Researcher: The most distinctive residue of this site is the lysine that carries the lipoyl cofactor in our target, glycine cleavage system H protein.

The target sequence is: MHIPDHLVYAQTHEWVKLEDDGTLTIGITDFGQEQLGPLVYVDMPAVGKVLARGAESGIVESNKTASDLHAPVDGEVVAVNELLVETPDAINGAPYEQWIFKLKPAAPFSAEGFLDAAGYLKLIS

The binder is an antibody Fv, starting as: VH: EVQLVQSGAEVKKPGSSVKVSCKASGYNIDAFYMHWVRQAPGQGLEWIGEIQPFFGYTNYNQKFKDRATLTVDKSTSTAYMELSSLRSEDTAVYYCARNLGGSFGFGGLAIWGQGTLVTVSS VL: DIQMTQSPSSVSASVGDRVTITCKASQGIRIRFAWYQQKPGKSPKLLIYAANNLQSGVPSRFSDSGSGTDFTLTISSLQPEDFATYFCQQDRSSSFTFGGGTKVEIK

Folding the sequences together gives this model.
Amino acid sequence: MHIPDHLVYAQTHEWVKLEDDGTLTIGITDFGQEQLGPLVYVDMPAVGKVLARGAESGIVESNKTASDLHAPVDGEVVAVNELLVETPDAINGAPYEQWIFKLKPAAPFSAEGFLDAAGYLKLIS
Amino acid sequence: EVQLVQSGAEVKKPGSSVKVSCKASGYNIDAFYMHWVRQAPGQGLEWIGEIQPFFGYTNYNQKFKDRATLTVDKSTSTAYMELSSLRSEDTAVYYCARNLGGSFGFGGLAIWGQGTLVTVSS
Amino acid sequence: DIQMTQSPSSVSASVGDRVTITCKASQGIRIRFAWYQQKPGKSPKLLIYAANNLQSGVPSRFSDSGSGTDFTLTISSLQPEDFATYFCQQDRSSSFTFGGGTKVEIK
Repeated sequence: MHIPDHLVYAQTHEWVKLEDDGTLTIGITDFGQEQLGPLVYVDMPAVGKVLARGAESGIVESNKTASDLHAPVDGEVVAVNELLVETPDAINGAPYEQWIFKLKPAAPFSAEGFLDAAGYLKLIS
Repeated sequence: EVQLVQSGAEVKKPGSSVKVSCKASGYNIDAFYMHWVRQAPGQGLEWIGEIQPFFGYTNYNQKFKDRATLTVDKSTSTAYMELSSLRSEDTAVYYCARNLGGSFGFGGLAIWGQGTLVTVSS
Repeated sequence: DIQMTQSPSSVSASVGDRVTITCKASQGIRIRFAWYQQKPGKSPKLLIYAANNLQSGVPSRFSDSGSGTDFTLTISSLQPEDFATYFCQQDRSSSFTFGGGTKVEIK
């Protein structure tokens, strides 16, 4: 199970990357995609949508189950991964490369309350 | 084993508030949505709202948005539903329920509390 | 909100009969759909989740079929313990909604 050290993690299995320009990139973890199985649908937020922390920002679905995606902070959606419209199972092959959406946070990002890689490993063990 | 145990029946006067508790055991309350559903005598099921404790995210049925408050005390693994400005039509059995999907937020409501009868009468 | 229209409101059937209950969503809900059984004085029990998945411990005589907006719960051979009220539910929107219920009575 791969858990990159440079990301932070939610207990709901989103990973969050703070980019150099202050935006956030969000996807689901390797553990999350494994639990869902092969994905058949990704419902992504509209670019320009303003989200509150913890609000449903999208859905990832397999034939057996699905997961809500949560906005990690208050912010505005600035990009979505359009590949996932046609190829949702790209997430299964490369969960840390196949991000789902990017967010411009309303305030400077704080990792407080999120898990680091060691904390996330403990959660899923 | 996963269990949800609710507080006992209550009798309330119109205009007052009620706070129903739902003690969770056998799992990490932070990792799941908690839902509240009510059922008036002889009627169907009515969703009140949901809470995701990790984010503190709450989402309410529009009908209850001004009167319902959902909270979780993580230290006691207890969810709460408070309903204010009670009326006779709020007489119902109130259920807490946890989703099946764990951290995934859906999958139907697989675990239910035993229900709490709230009677609102003069 | 997504409206869930459930029919019939009641059905009277004999042990061994095939019983079908339909539920229609006002818009597409993909797999965000569930069926519940409720006996008098008891909490609801999840039967089927994510459209076609039978919950653990639920007998195989229960099944779901349907697509998009139209879903059907089938009890292939009604048993005495299946006397109950059945509810459909959607969770596709941020506001969960239940169907009005179908009471299955043994004739």

Modeller: That lysine is K64. Numbering runs sequentially along each chain; binder residues are always marked heavy or light, and unmarked ones are the target's. Every structure and outcome here is a computed prediction, plausible but not checked by experiment.

Researcher: What does the mutation heavy G107K do in CDR-H3?

Modeller: Computed binding goes up sharply. The glycine has no lasting contact with the target, whereas lysine forms a salt bridge with D68, and the heavy F55 backbone gains a hydrogen bond to R53. Pairing with that acid probably drives the gain. This variant becomes the working design, the basis for comparison.

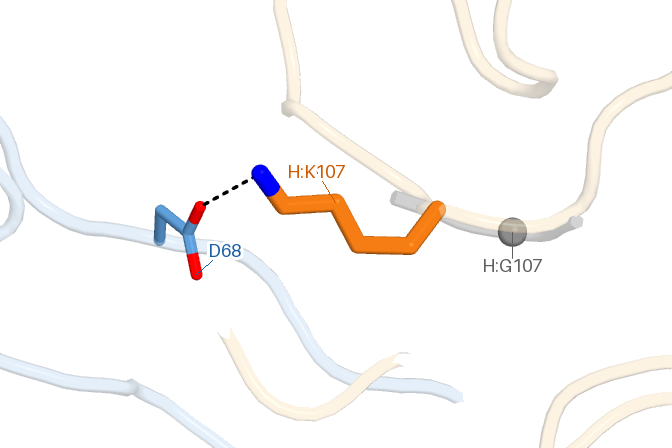
Heavy G107K near D68, with the old binder laid onto the new pose, the old side chain gray, the new orange and target residues blue. Each close-up shows one of several predicted models, with close polar atoms joined by dashes; the text follows the consensus of the predictions, so the two can differ.

Researcher: And heavy S103N, in the same loop?

Modeller: Predicted binding is essentially unchanged, so serine stays. Both side chains rest against T12 and H13. Asparagine adds a hydrogen bond to the Q11 backbone, and its own backbone bonds to S67, but these may merely replace bonds to water.

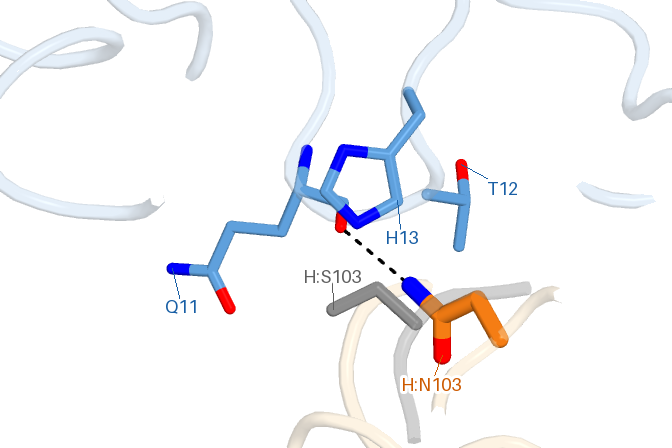
Heavy S103N with Q11, T12 and H13.

Researcher: What about light R30T, in CDR-L1?

Modeller: It ranks worse. Arginine lies against Y41 and E61 and forms a salt bridge with the latter. Threonine offers only a hydrogen bond to E61, and heavy F104 leaves Q35. Arginine's reach and charge both seem useful.

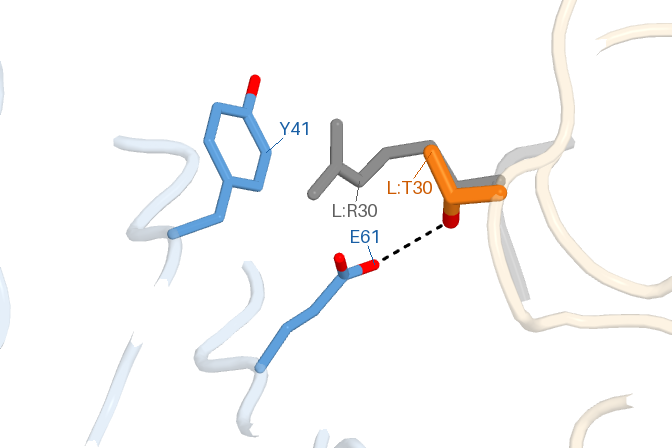
Light R30T beside Y41 and E61.

Researcher: How does heavy F106E fare, in CDR-H3?

Modeller: Predicted binding is greatly improved, and the mutation joins the working design. Phenylalanine sits against L36, T65 and S67; glutamate instead hydrogen-bonds to T65. The heavy G105 backbone now bonds to S67 and light R92 meets I59, though packing on A10, P72 and Q35 is lost. A hydrogen-bond acceptor may suit this polar loop better than a ring.

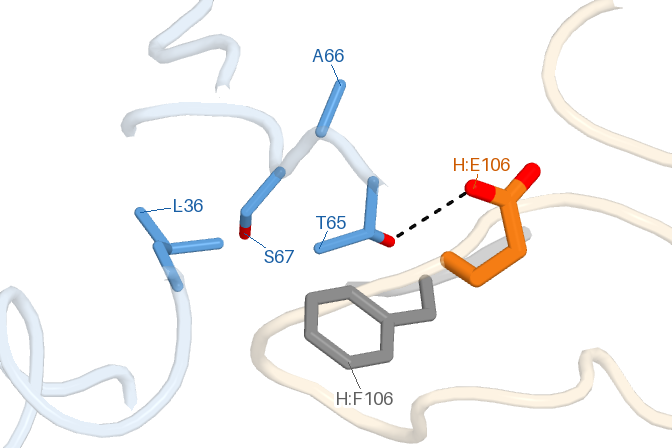
Heavy F106E among L36, T65, A66 and S67.

Researcher: What happens with light N53W, in CDR-L2?

Modeller: Computed binding goes down steeply. Tryptophan keeps asparagine's hydrogen bond to the K64 backbone and adds packing against that lysine, while heavy S103 settles against T12. These contacts don't explain the drop.

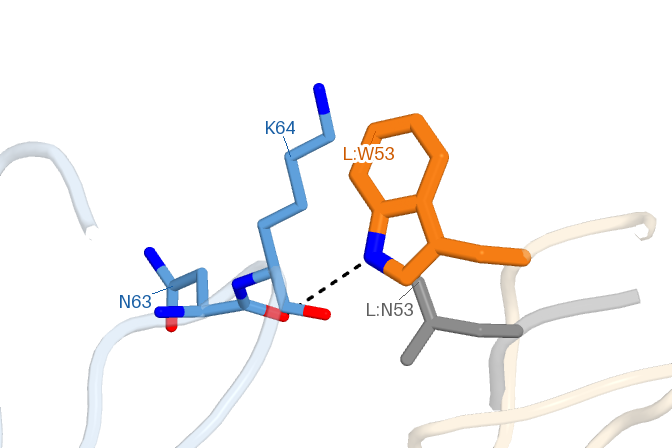
Light N53W next to N63 and K64.

Researcher: And light R32F, in CDR-L1?

Modeller: This variant ranks far worse. Arginine touches A66, and the ring touches both A66 and I59. The heavy chain gains contacts with A10, Q11 and H70, but the hydrogen bonds from heavy G105 to S67 and light N53 to K64 disappear, and light R92 leaves I59. Replacing arginine appears to unsettle the surrounding interface.

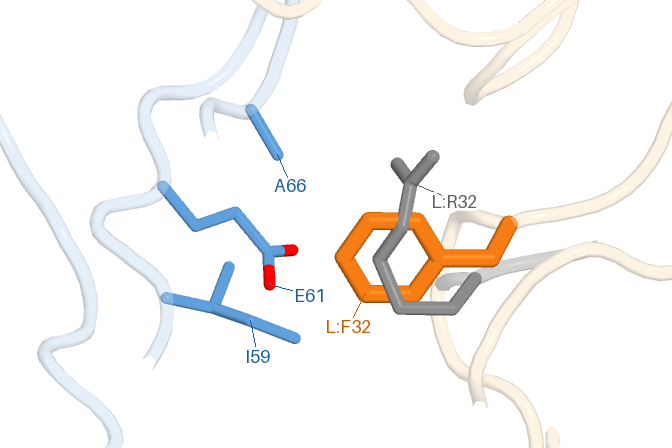
Light R32F with I59, E61 and A66.

Researcher: What does heavy A31D do in CDR-H1?

Modeller: It ranks better and enters the working design. Alanine has no persistent contact, and aspartate only grazes Q11, so the benefit looks indirect. Heavy E106 now packs against T65 and hydrogen-bonds to the A66 backbone, and light R32 gains a salt bridge with D68.

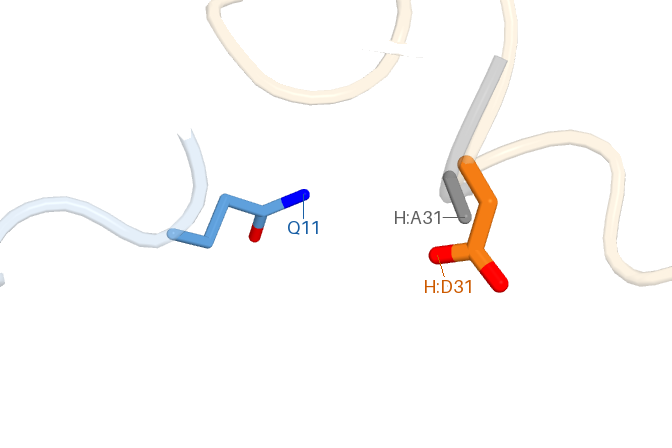
Heavy A31D near Q11.

Researcher: With that in place, how about light R32N?

Modeller: It is expected to be a much weaker binder. Arginine's packing on A66 and bridge to D68 give way to faint contact with I59 and A66. Heavy E106 also loses its bond to A66, although heavy D31 bonds to Q11 and light I31 meets A66. A short, neutral amide seems a poor substitute for a long cation here.

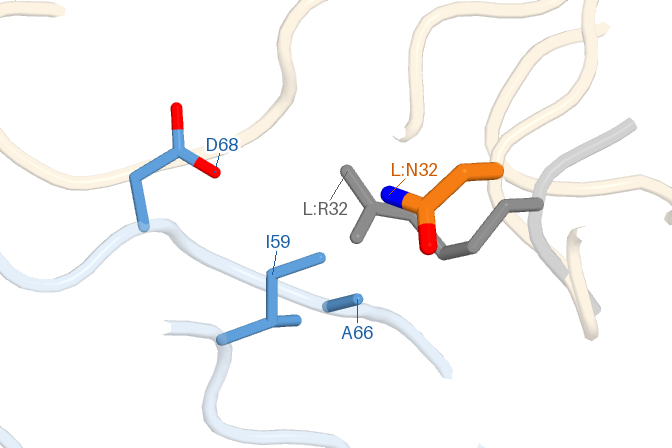
Light R32N with I59, A66 and D68.

Researcher: And heavy G105R, in CDR-H3?

Modeller: Predicted binding is greatly reduced. Arginine reaches T12, but glycine's backbone hydrogen bond to S67 is gone. Neighbouring heavy F104 comes away from H13, G32 and S67, picking up only Q35. Adding a side chain probably reshapes the loop.

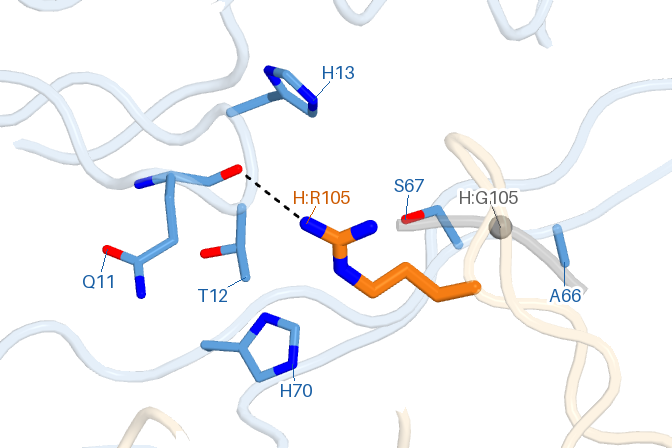
Heavy G105R among Q11, T12, H13, A66, S67 and H70.

Researcher: What comes of heavy F54L, in CDR-H2?

Modeller: Computed binding goes down. Phenylalanine covers Q11 and T12, while leucine covers only Q11. Heavy E106 and light I31 also stop packing against T65, and the bridge from light R32 to D68 breaks. The broader ring may help seat the whole binder.

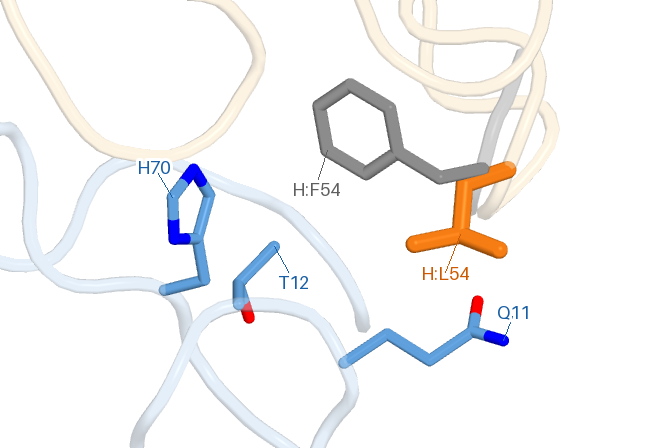
Heavy F54L beside Q11, T12 and H70.

Researcher: How does light R30H compare?

Modeller: It ranks far worse. Histidine still touches E61 but has neither the salt bridge nor the Y41 contact. Packing on T65 is lost too, and new contacts, including heavy Y33 with D68, don't compensate. As with threonine, a shorter and mostly uncharged residue seems unable to do arginine's job.

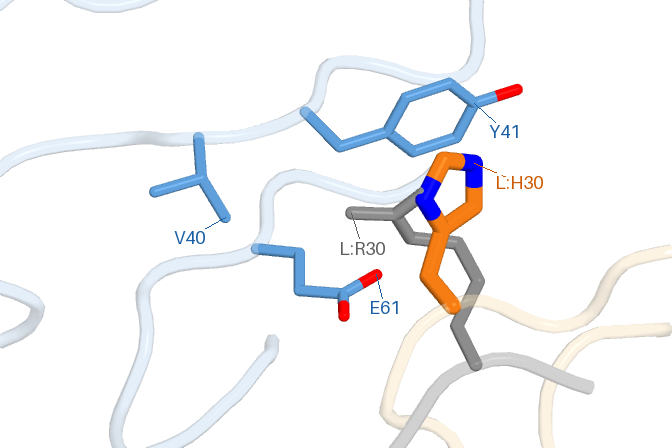
Light R30H with V40, Y41 and E61.

Researcher: What about heavy E106Y?

Modeller: Computed binding goes down a long way. Tyrosine lies against A66, with a hydrogen bond between their backbones, but glutamate's side-chain bonds to T65 and A66 vanish. Light I31 also parts from E61 and T65. Like phenylalanine, it may be too bulky for this spot.

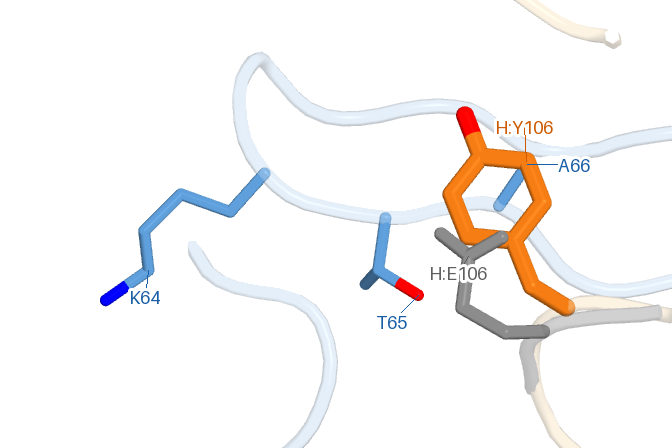
Heavy E106Y next to K64, T65 and A66.

Researcher: And heavy E106I?

Modeller: That too is expected to be a much weaker binder. Isoleucine keeps the packing on T65, but its side chain cannot hydrogen-bond to T65 or A66. Contacts shift elsewhere as well, yet the variants at this position together suggest that glutamate's polar tip matters more than filling space.

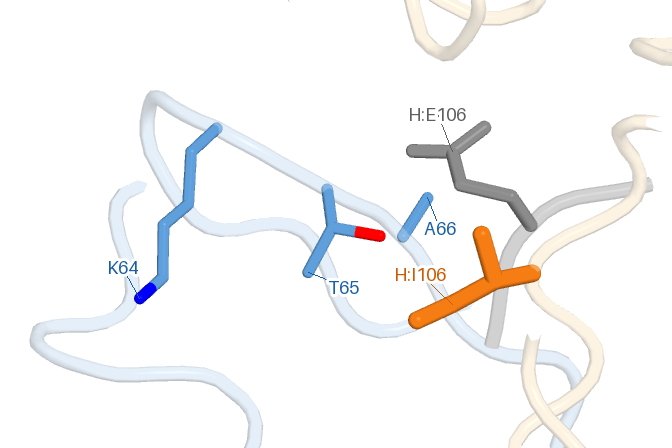
Heavy E106I with K64, T65 and A66.

Researcher: What does heavy Y33N do in CDR-H1?

Modeller: Predicted binding is reduced. Tyrosine hydrogen-bonds to H70, while asparagine, presumably too short, makes no stable contact. Heavy E106 also loosens from T65 and A66, and light R32 loses its bridge to D68.

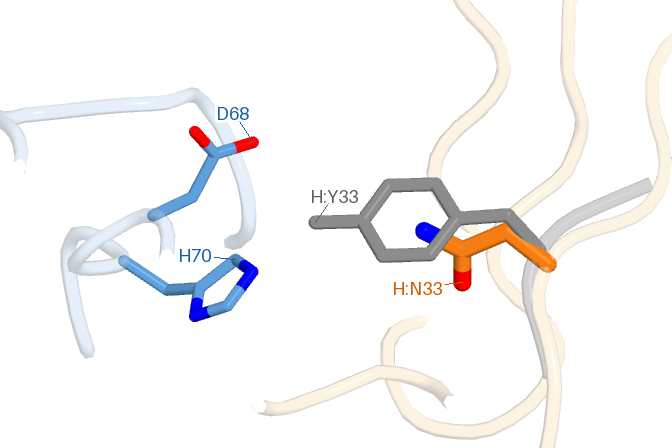
Heavy Y33N near D68 and H70.

Researcher: How does light I31Y fare, in CDR-L1?

Modeller: The variant ranks much worse. Isoleucine nestles against E61 and T65, and tyrosine trades that for a hydrogen bond to the S62 backbone. Despite gains around A10, Q11 and R53, heavy E106 loses its bond to A66 and light R30 its packing on E61. The ring probably crowds this corner.

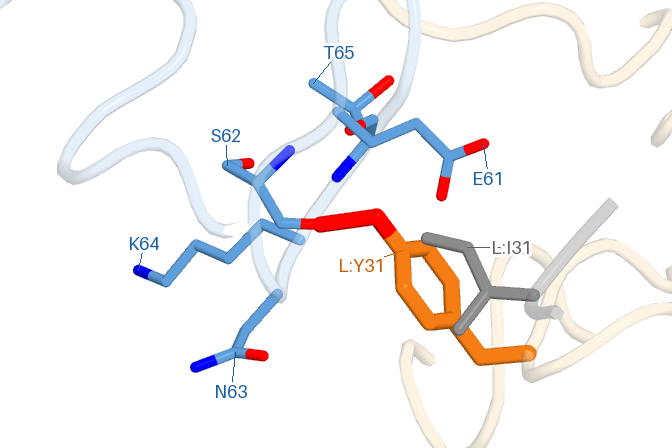
Light I31Y along E61, S62, N63, K64 and T65.

Researcher: And heavy S103L?

Modeller: Computed binding goes down. In the working design, serine only brushes Q11, T12 and H70. Leucine presses against T12 while heavy F54 loses its contact there, so the two may compete for the same surface.

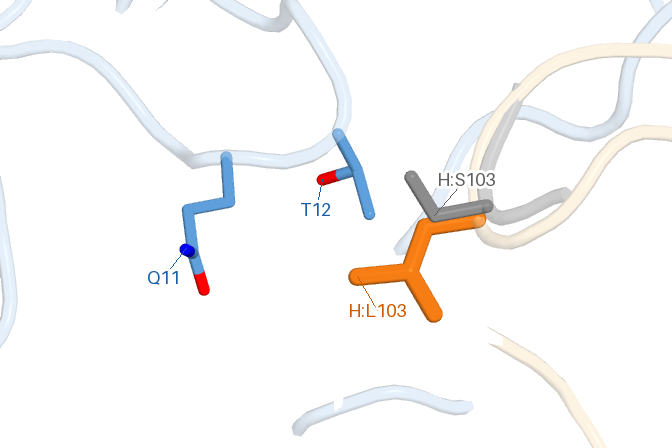
Heavy S103L beside Q11 and T12.

Researcher: What happens with heavy G105Q?

Modeller: Predicted binding is sharply reduced. Glutamine skims T12, A66 and S67 without glycine's backbone bond to S67. The heavy S103 backbone gains a bond to H13, but packing on T12 and T65 and the light R32 bridge to D68 are lost. As with arginine, the loop seems to need glycine's small size or flexibility.

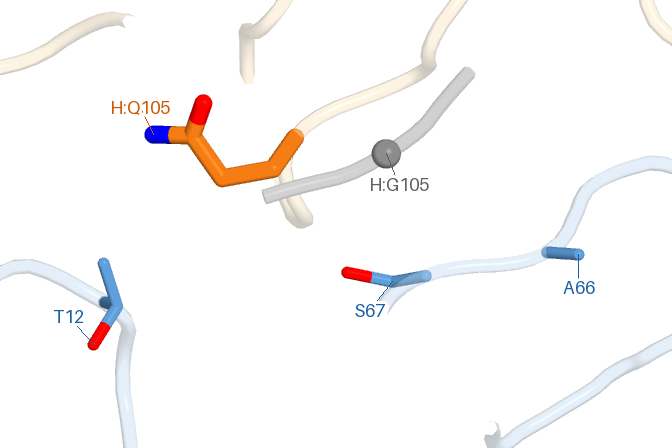
Heavy G105Q with T12, A66 and S67.

Researcher: Which design ranks best overall?

Modeller: The one carrying heavy A31D, F106E and G107K, with the light chain unchanged. It ranks far better than the start, and its interface is predicted with confidence.

Its sequence is: VH: EVQLVQSGAEVKKPGSSVKVSCKASGYNIDDFYMHWVRQAPGQGLEWIGEIQPFFGYTNYNQKFKDRATLTVDKSTSTAYMELSSLRSEDTAVYYCARNLGGSFGEKGLAIWGQGTLVTVSS VL: DIQMTQSPSSVSASVGDRVTITCKASQGIRIRFAWYQQKPGKSPKLLIYAANNLQSGVPSRFSDSGSGTDFTLTISSLQPEDFATYFCQQDRSSSFTFGGGTKVEIK

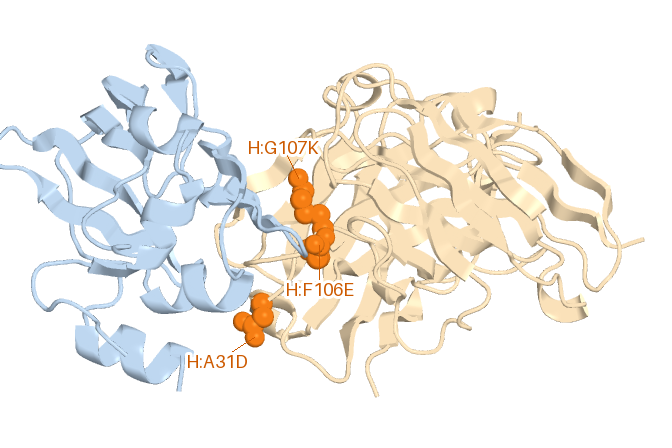
The whole final complex, with the target pale blue, the binder pale orange and side chains that differ from the start as orange spheres.

Researcher: So what does this target want from a binder?

Modeller: The predictions favor long, positive side chains facing its strand acids: heavy K107 and light R32 at D68, light R30 at E61, and light R92 at D43. Along the K64 loop, they favor a hydrogen-bonding glutamate at heavy 106, compact isoleucine at light 31 and asparagine at light 53, with glycine at heavy 105 letting the backbone meet S67. Aspartate at heavy 31 appears to help indirectly.

Aromatics cover much of the rest: heavy F54 on Q11 and T12, and heavy Y33 at H70. Heavy F55 and heavy Y57 lie around G54, and heavy F104 against H13, G32 and L36, though no variant tests these or light R92.

The predictions argue against removing the CDR-L1 arginines, shrinking heavy Y33 or heavy F54, adding a side chain at heavy 105, placing leucine at heavy 103, or putting large rings against the K64 loop. An added contact is a poor trade when it disturbs those around it.